# Reshaping a nanobody against a Sen15 domain protein

The target was a Thermoproteaceae protein containing a domain of the tRNA-splicing endonuclease subunit Sen15. Its binding site combined a strand and adjoining loop with a neighbouring, partly hydrophobic helix.

Target sequence: MASDVLLEQVLRDLRLRGFRIVEQLADNMFIGEKKEKYLFYVMVEGVEVSISTMLKVINMGETLSMPVVLALVSNDGTVTYYFVRRIRLTRNVYYAEAI

Starting nanobody sequence: QVQLVESGGGLVQPGGSLRLSCAASGFTSKYGALNWVRQPPGKGLEWVSGILMKYDFTTYADSVEGRFTIIRDNDKKMVYLQMTSLKTEDTAVYYCAKDPRIRFSSSDRLDGLKSEGQGTQVTVSS

Backbone model:
């Protein structure tokens, strides 16, 4: 229930930004498309995600040849988006207008 | 109707190898995931590995990564779990199960997994 509500917040936010949802691959991971396709992974503030899990998400993005975007849902419902890639975690902070 | 049938279990010594088979004749490459789960003696189900069929993308629980490999044979409509460097803690009944989505962690909830077979026993003992 609560996790479904948080995922739906991200989906609504992305739709308002002009994305369409192409396919859901895991409970909190889906492909969204505007000009290009992106692999979105939903994270919630205060909930830990292991490095192992993050590497698996990055591996999936590479398999799909898609940029990986972390969608972080804050406690107040604000969603912030971060690009991630292998080598080292280099955070590039984008607002949806840049995507 | 998709029916998943497991085979290939047995008794091996620590460090040994086994290949489990999952016959999936009704399973298509475009949809869903196939997962291996196991039930150690006296314990609940534990996710082991999975393959997202559409993208041929595999994931593994941390406890088996580097030791287990999913192999897919589309011609024979088989999915295999190749197990190497087996440990006593790998002892369990192994099941293959259909899932609409891929899993990433053994701590993920197992909602939606359909384990319909009798499983195949793997025993790792000296």
């Amino acid at each position: 229930m609560a996790s479904d509500v948080l995922l739906e917040q991200v989906l609504r936010d992305l739709r308002l930004r002009g994305f369409r949802i192409v396919e859901q691959l895991a409970d909190n991971m889906f492909i969204g498309e505007k000009k290009e396709k992106y692999l979105f992974y939903v994270m919630v503030e205060g909930v830990e995600v292991s490095i192992s899990t993050m590497l698996k998400v990055i591996n999936m993005g590479e398999t799909l040849s898609m940029p990986v975007v972390l969608a972080l849902v804050s406690n107040d419902g604000t969603v912030t988006y971060y690009f991630v890639r292998r080598i080292r975690l280099t955070r590039n902070v984008y607002y949806a207008e840049a995507i | 109707q998709v029916q998943l049938v497991e085979s290939g279990g047995g008794l091996v010594q620590p460090g040994g190898s086994l290949r489990l088979s999952c016959a999936a004749s009704g399973f298509t490459s475009k949809y869903g995931a196939l997962n291996w789960v196991r039930q150690p003696p006296g314990k609940g189900l534990e996710w082991v590995s999975g393959i997202l069929m559409k993208y041929d993308f595999t994931t593994y629980a941390d406890s088996v990564e580097g030791r287990f490999t999913i192999i897919r044979d589309n011609d024979k409509k088989m999915v295999y779990l190749q197990m190497t460097s087996l440990k006593t803690e790998d002892t369990a009944v192994y099941y293959c199960a259909k899932d609409p989505r891929i899993r990433f962690s053994s701590s993920d909830r197992l909602d939606g997994l359909k384990s319909e077979g009798q499983g195949t026993q793997v025993t790792v003992s000296s």

Residues are numbered sequentially along each chain, not by an antibody scheme. All structures and binding effects were predicted by computation rather than measured.

## 1. R109S

Binder Arg109, which had no stable target contact, became serine. With R109S, the binder was expected to bind about as tightly as the starting design. Serine found no partner either, suggesting that the charge was dispensable. The change was not kept.

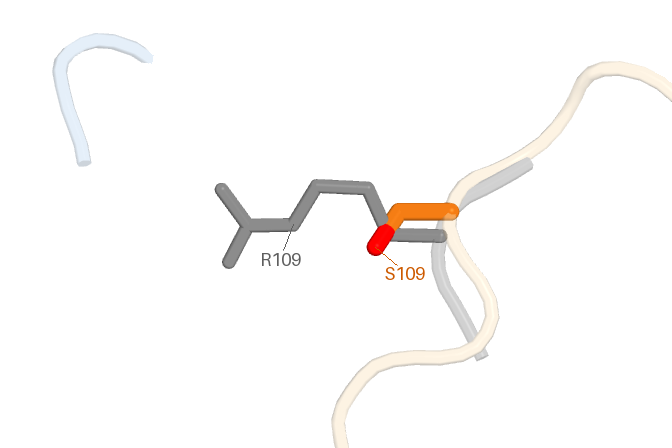
R109S, with no target residue near enough to draw; close-ups show old side chains in gray, new ones in orange and target residues in blue. Dashes in these pictures mark polar contacts in a single prediction; some don't hold up in repeat predictions, and the text doesn't count them.

## 2. R101N and S106A

Binder Arg101 hydrogen-bonded to target Gln24 and lay against Gln24, Leu25 and Ala26; binder Ser106 had no lasting contact. With both changes, predicted engagement was roughly preserved, and neither was kept. Asn101 rested on target Ala26 and hydrogen-bonded to the Asp27 backbone, perhaps an even trade.

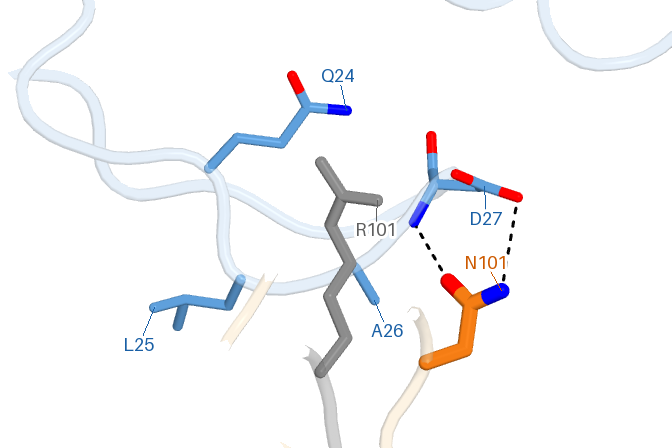
R101N beside target Gln24, Leu25, Ala26 and Asp27.

## 3. F57L and I102Y

Binder Phe57 covered target Asn59, Met60 and Thr63 on the helix, while binder Ile102 paired its backbone with target Leu25. This mutant's computed binding was weaker than the starting design's. No reliable pose emerged. Reduced helix coverage or a poorly accommodated tyrosine could have been responsible.

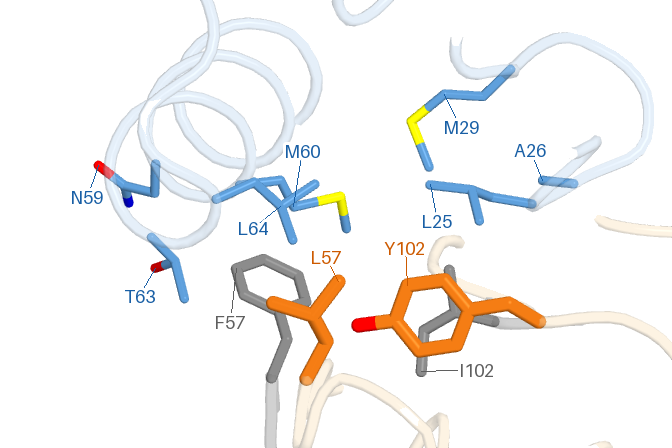
F57L and I102Y with target residues including Leu25, Met60 and Thr63.

## 4. L52F

Binder Leu52 sat against target Leu25. For predicted binding, L52F was detrimental. Phenylalanine reached target Glu23 as well as Leu25, and binder Tyr55 gained packing against target Leu25 and Ile31. These added contacts did not explain the loss: touching more surface need not mean fitting better.

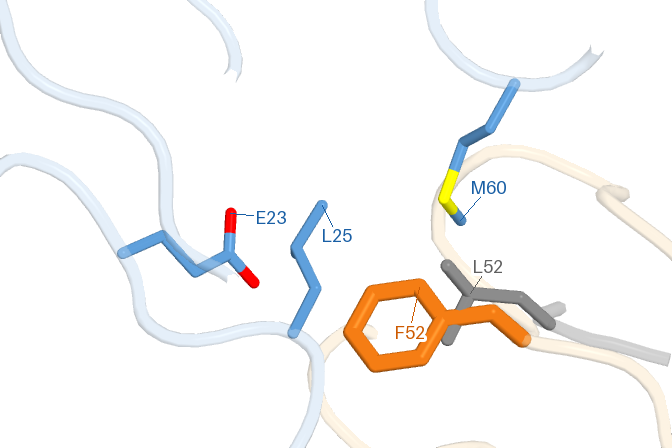
L52F near target Glu23, Leu25 and Met60.

## 5. K54S and R101G

Binder Lys54 formed a salt bridge with target Glu23, and binder Arg101 lay along target Gln24 to Ala26. Modelled binding was enhanced by shortening both, and this mutant became the best design so far.

Ser54 and Gly101 only grazed the target, but the nanobody shifted, bringing its Tyr31 onto target Gln24, Ala26 and Asp27. Hydrogen bonds to target Glu23 and Lys56 disappeared. Removing two long side chains may have allowed a better fit along the strand, though neither change could be credited alone.

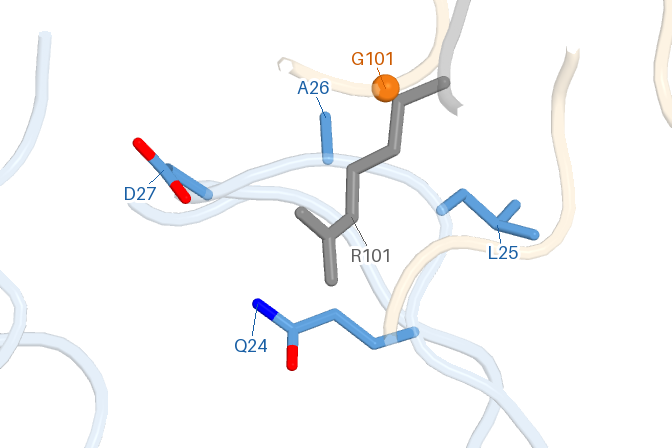
R101G beside target Gln24, Leu25, Ala26 and Asp27.

## 6. R109P

Binder Arg109, still without a stable partner, became proline. The mutant was predicted to bind more loosely than the best design so far. Pro109 made no lasting contact, and binder Leu52 lost its packing against target Leu64. Since serine had been tolerated earlier, proline's backbone constraint was a likelier cause than the lost charge.

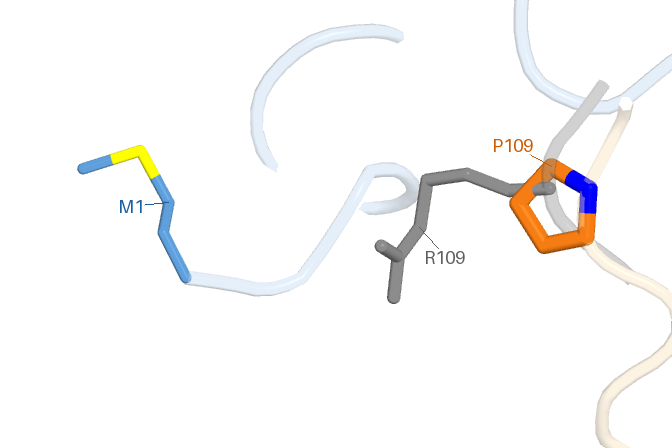
R109P with target Met1.

## 7. K30D and R109S

Binder Lys30 brushed target Asp4 and Gln24, while binder Arg109 remained unengaged. With K30D and R109S, the binder was expected to bind less tightly. The pose moved, Asp30 just reached target Leu25, and some packing against target Leu64 and Met66 vanished despite new hydrogen bonds elsewhere. R109S had been neutral in the starting design, so suspicion fell on aspartate, possibly repelled by nearby target acids.

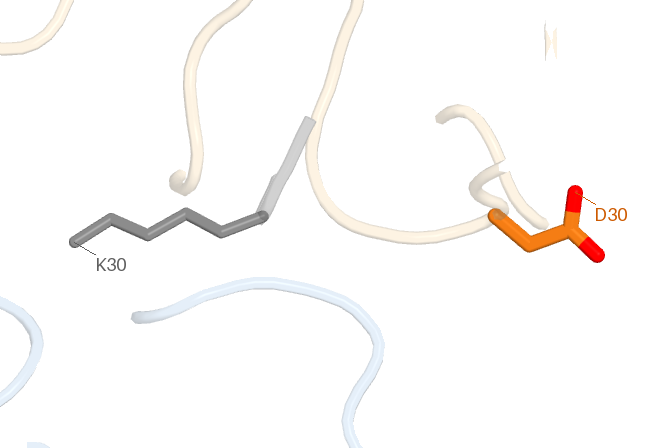
K30D with the old binder overlaid on the new pose and no target residue close enough to draw.

## 8. K30R

Binder Lys30, at the fringe of target Asp4 and Gln24, became arginine. Computed engagement was essentially preserved, so lysine stayed. Arg30 formed a salt bridge with target Asp4, but such pairs often gain little once the cost of shedding water is paid.

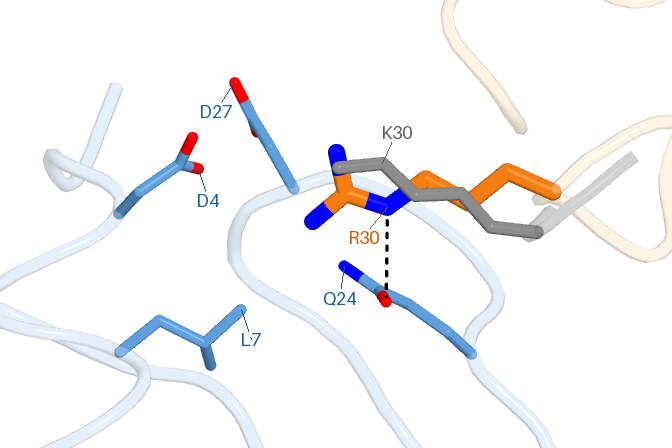
K30R near target Asp4, Leu7, Gln24 and Asp27.

## 9. Y31S and I102M

Binder Tyr31 spanned target Gln24 to Asp27. Binder Ile102 shared a backbone hydrogen bond with target Leu25 and packed against Leu25 and Met60. This mutant's predicted binding was far weaker than that of the best design so far, and it could not be placed confidently. Losing tyrosine's broad ring was a plausible cause, but methionine's share remained unknown.

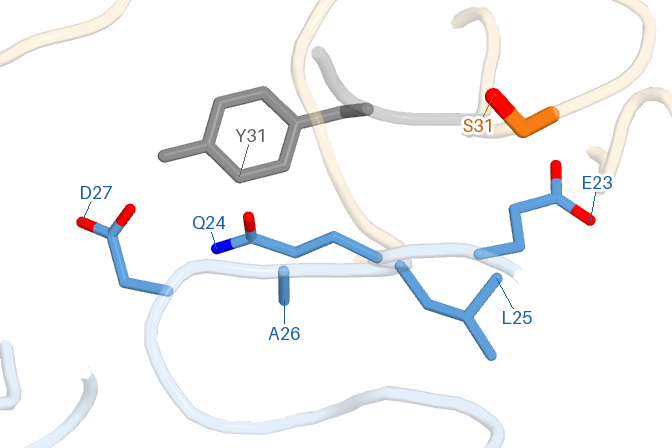
Y31S overlaid on the earlier pose, with target Glu23 through Asp27.

## 10. Y55W and F57M

Binder Tyr55 touched target Ile31, Leu64 and Met66, and binder Phe57 touched target Met60 and Thr63. For modelled binding, the pair of changes was strongly detrimental.

Trp55 hydrogen-bonded to target Glu23 and Met57 kept phenylalanine's partners, but the nanobody moved. Its Gly32 lost a backbone bond to target Gln24, and its Leu52 and Ile102 lost hydrophobic contacts. Regained polar contacts with target Lys56 apparently could not compensate.

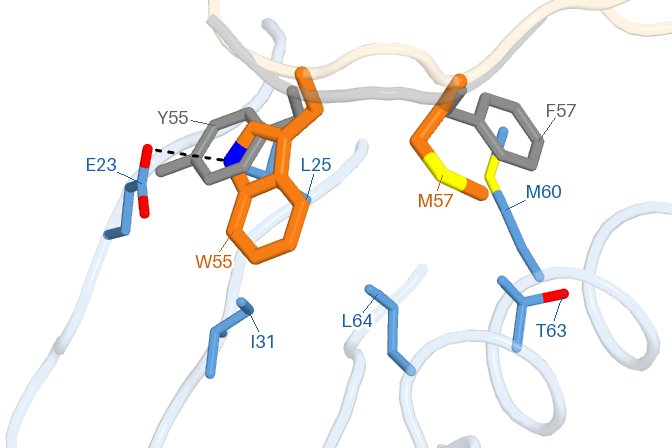
Y55W and F57M near target Glu23, Ile31, Met60, Thr63 and Leu64, with the old binder overlaid on the new pose.

## 11. G101N

Binder Gly101 only skimmed target Leu25 and Ala26. Predicted binding was diminished by G101N. Asparagine packed against target Asn28 in a shifted pose, and binder Gly32 switched its backbone bond from target Gln24 to Leu25. Packing lost at target Ile31 and Leu64 may have outweighed the gains in this sequence.

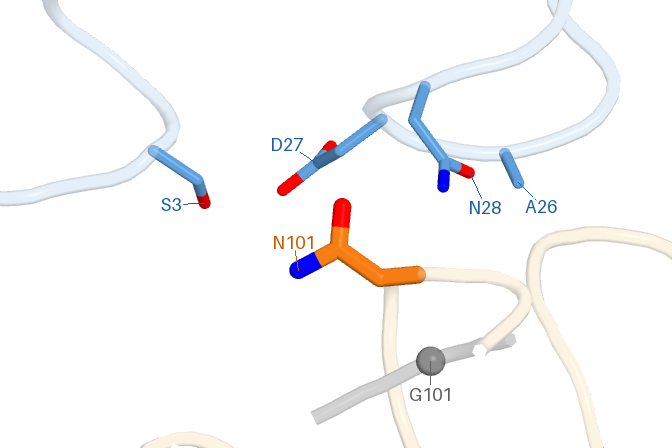
G101N near target Ser3, Ala26, Asp27 and Asn28, with the old binder overlaid on the new pose.

## 12. F104R

Binder Phe104 nestled among target Met29, Lys56, Val57 and Met60, with a backbone hydrogen bond to Lys56. The arginine mutant was predicted to bind far more loosely. It had no dependable pose, but a positive charge probably suited this greasy, lysine-edged patch poorly.

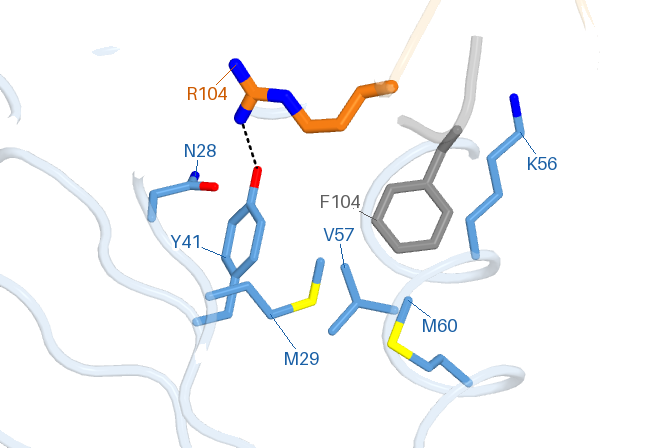
F104R among target Asn28, Met29, Tyr41, Lys56, Val57 and Met60.

## 13. K30Y and G32H

Binder Lys30 lightly touched target Asp4 and Gln24, and binder Gly32 bonded backbone to backbone with target Gln24. With K30Y and G32H, the binder was expected to bind much less tightly. Its placement was uncertain. Histidine may have blocked the close approach that glycine allowed, although tyrosine could also have contributed.

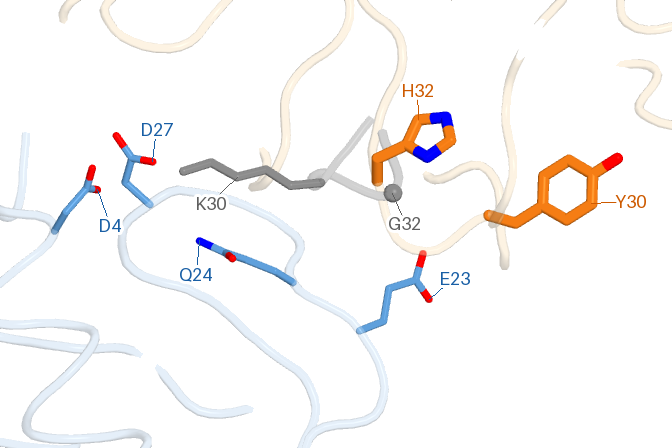
G32H and K30Y overlaid on the earlier pose, with target Asp4, Glu23, Gln24 and Asp27.

## 14. A33S and G101N

Binder Ala33 grazed target Leu25, and binder Gly101 grazed target Leu25 and Ala26. When the binder took on both changes, predicted engagement was enhanced, making this the best design so far.

In the shifted pose, Asn101 packed against target Asn28 and hydrogen-bonded to Ser3. Binder Tyr31 bonded to the backbone of target Ala26 and Asp27, and binder Gly32 paired with target Leu25. Because G101N alone had been unfavorable, A33S made the difference in this pairing. Ser33 had no stable target contact, so it probably acted indirectly, perhaps by adjusting the binder's loops.

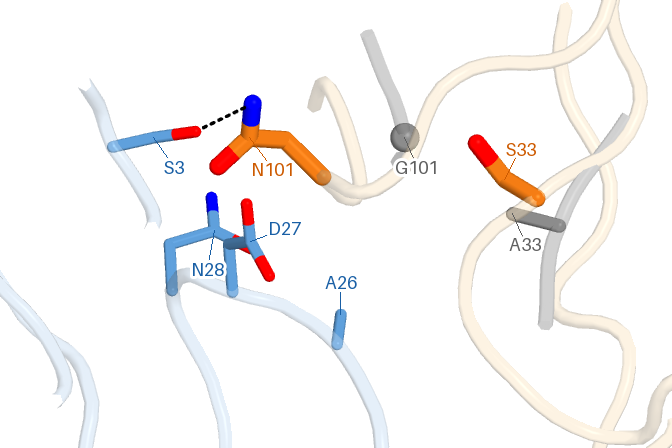
G101N and A33S with target Ser3, Ala26, Asp27 and Asn28, the old binder overlaid on the new pose.

## 15. I102N and R109K

Binder Ile102 now lay against target Met29 and made a backbone hydrogen bond to Asn28; binder Arg109 just reached target Val47. This mutant's computed binding was far weaker than that of the best design so far, with no trustworthy pose. R109K conserved the charge, so placing polar asparagine against methionine was the likelier, though unproven, cause.

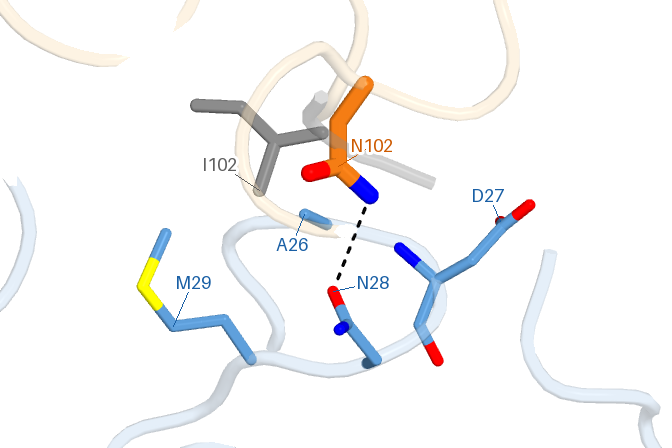
I102N beside target Ala26, Asp27, Asn28 and Met29.

## 16. I102F

Binder Ile102, still contacting target Asn28 and Met29, became phenylalanine. For predicted binding, I102F was beneficial, and it was kept. Phe102 retained both contacts and reached target Met60. Binder Phe57 gained packing against target Thr63 and Leu64, as did binder Phe104 against target Met60. The larger ring probably filled hydrophobic space between strand and helix.

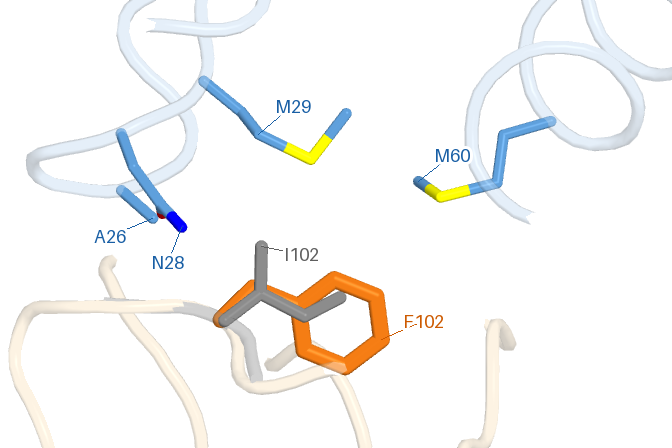
I102F near target Ala26, Asn28, Met29 and Met60.

## What the target wanted from a binder

Mutant 16 was the best overall, with predicted binding far better than at the start and a confidently modelled interface. It carried A33S, K54S, R101N (by way of glycine) and I102F.

Final sequence: QVQLVESGGGLVQPGGSLRLSCAASGFTSKYGSLNWVRQPPGKGLEWVSGILMSYDFTTYADSVEGRFTIIRDNDKKMVYLQMTSLKTEDTAVYYCAKDPNFRFSSSDRLDGLKSEGQGTQVTVSS

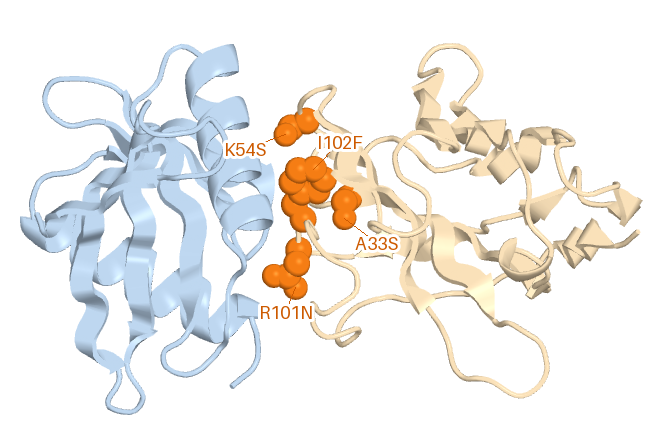
The final complex, with the target pale blue, the binder pale orange and side chains that differ from the start as orange spheres.

Along the target's strand and loop, the predictions favored close hydrogen bonding. Binder Tyr31 supplied a broad ring and hydrogen bonds across target Gln24 to Asp27, while binder Gly32 and Pro100 paired with the backbones of target Leu25 and Asp27. Binder Asn101 reached target Ser3 and Asn28, but surpassed glycine only alongside binder Ser33.

Toward the helix, they favored hydrophobic side chains. Binder Phe57, Phe102 and Phe104 surrounded target Met60, with the latter two also covering Met29. Binder Leu52 and Tyr55 covered target Leu25, and the tyrosine also engaged target Glu23 and Leu64.

In the binder, the predictions argued against arginine at 104, phenylalanine at 52 and proline at 109. Paired changes cast less certain doubt on an acid at 30, shrinking Tyr31, enlarging Gly32, replacing Tyr55 or Phe57, and polar groups at 102. Overall, they favored backbone pairing beside a well-fitted aromatic cluster over extra salt bridges at the rim.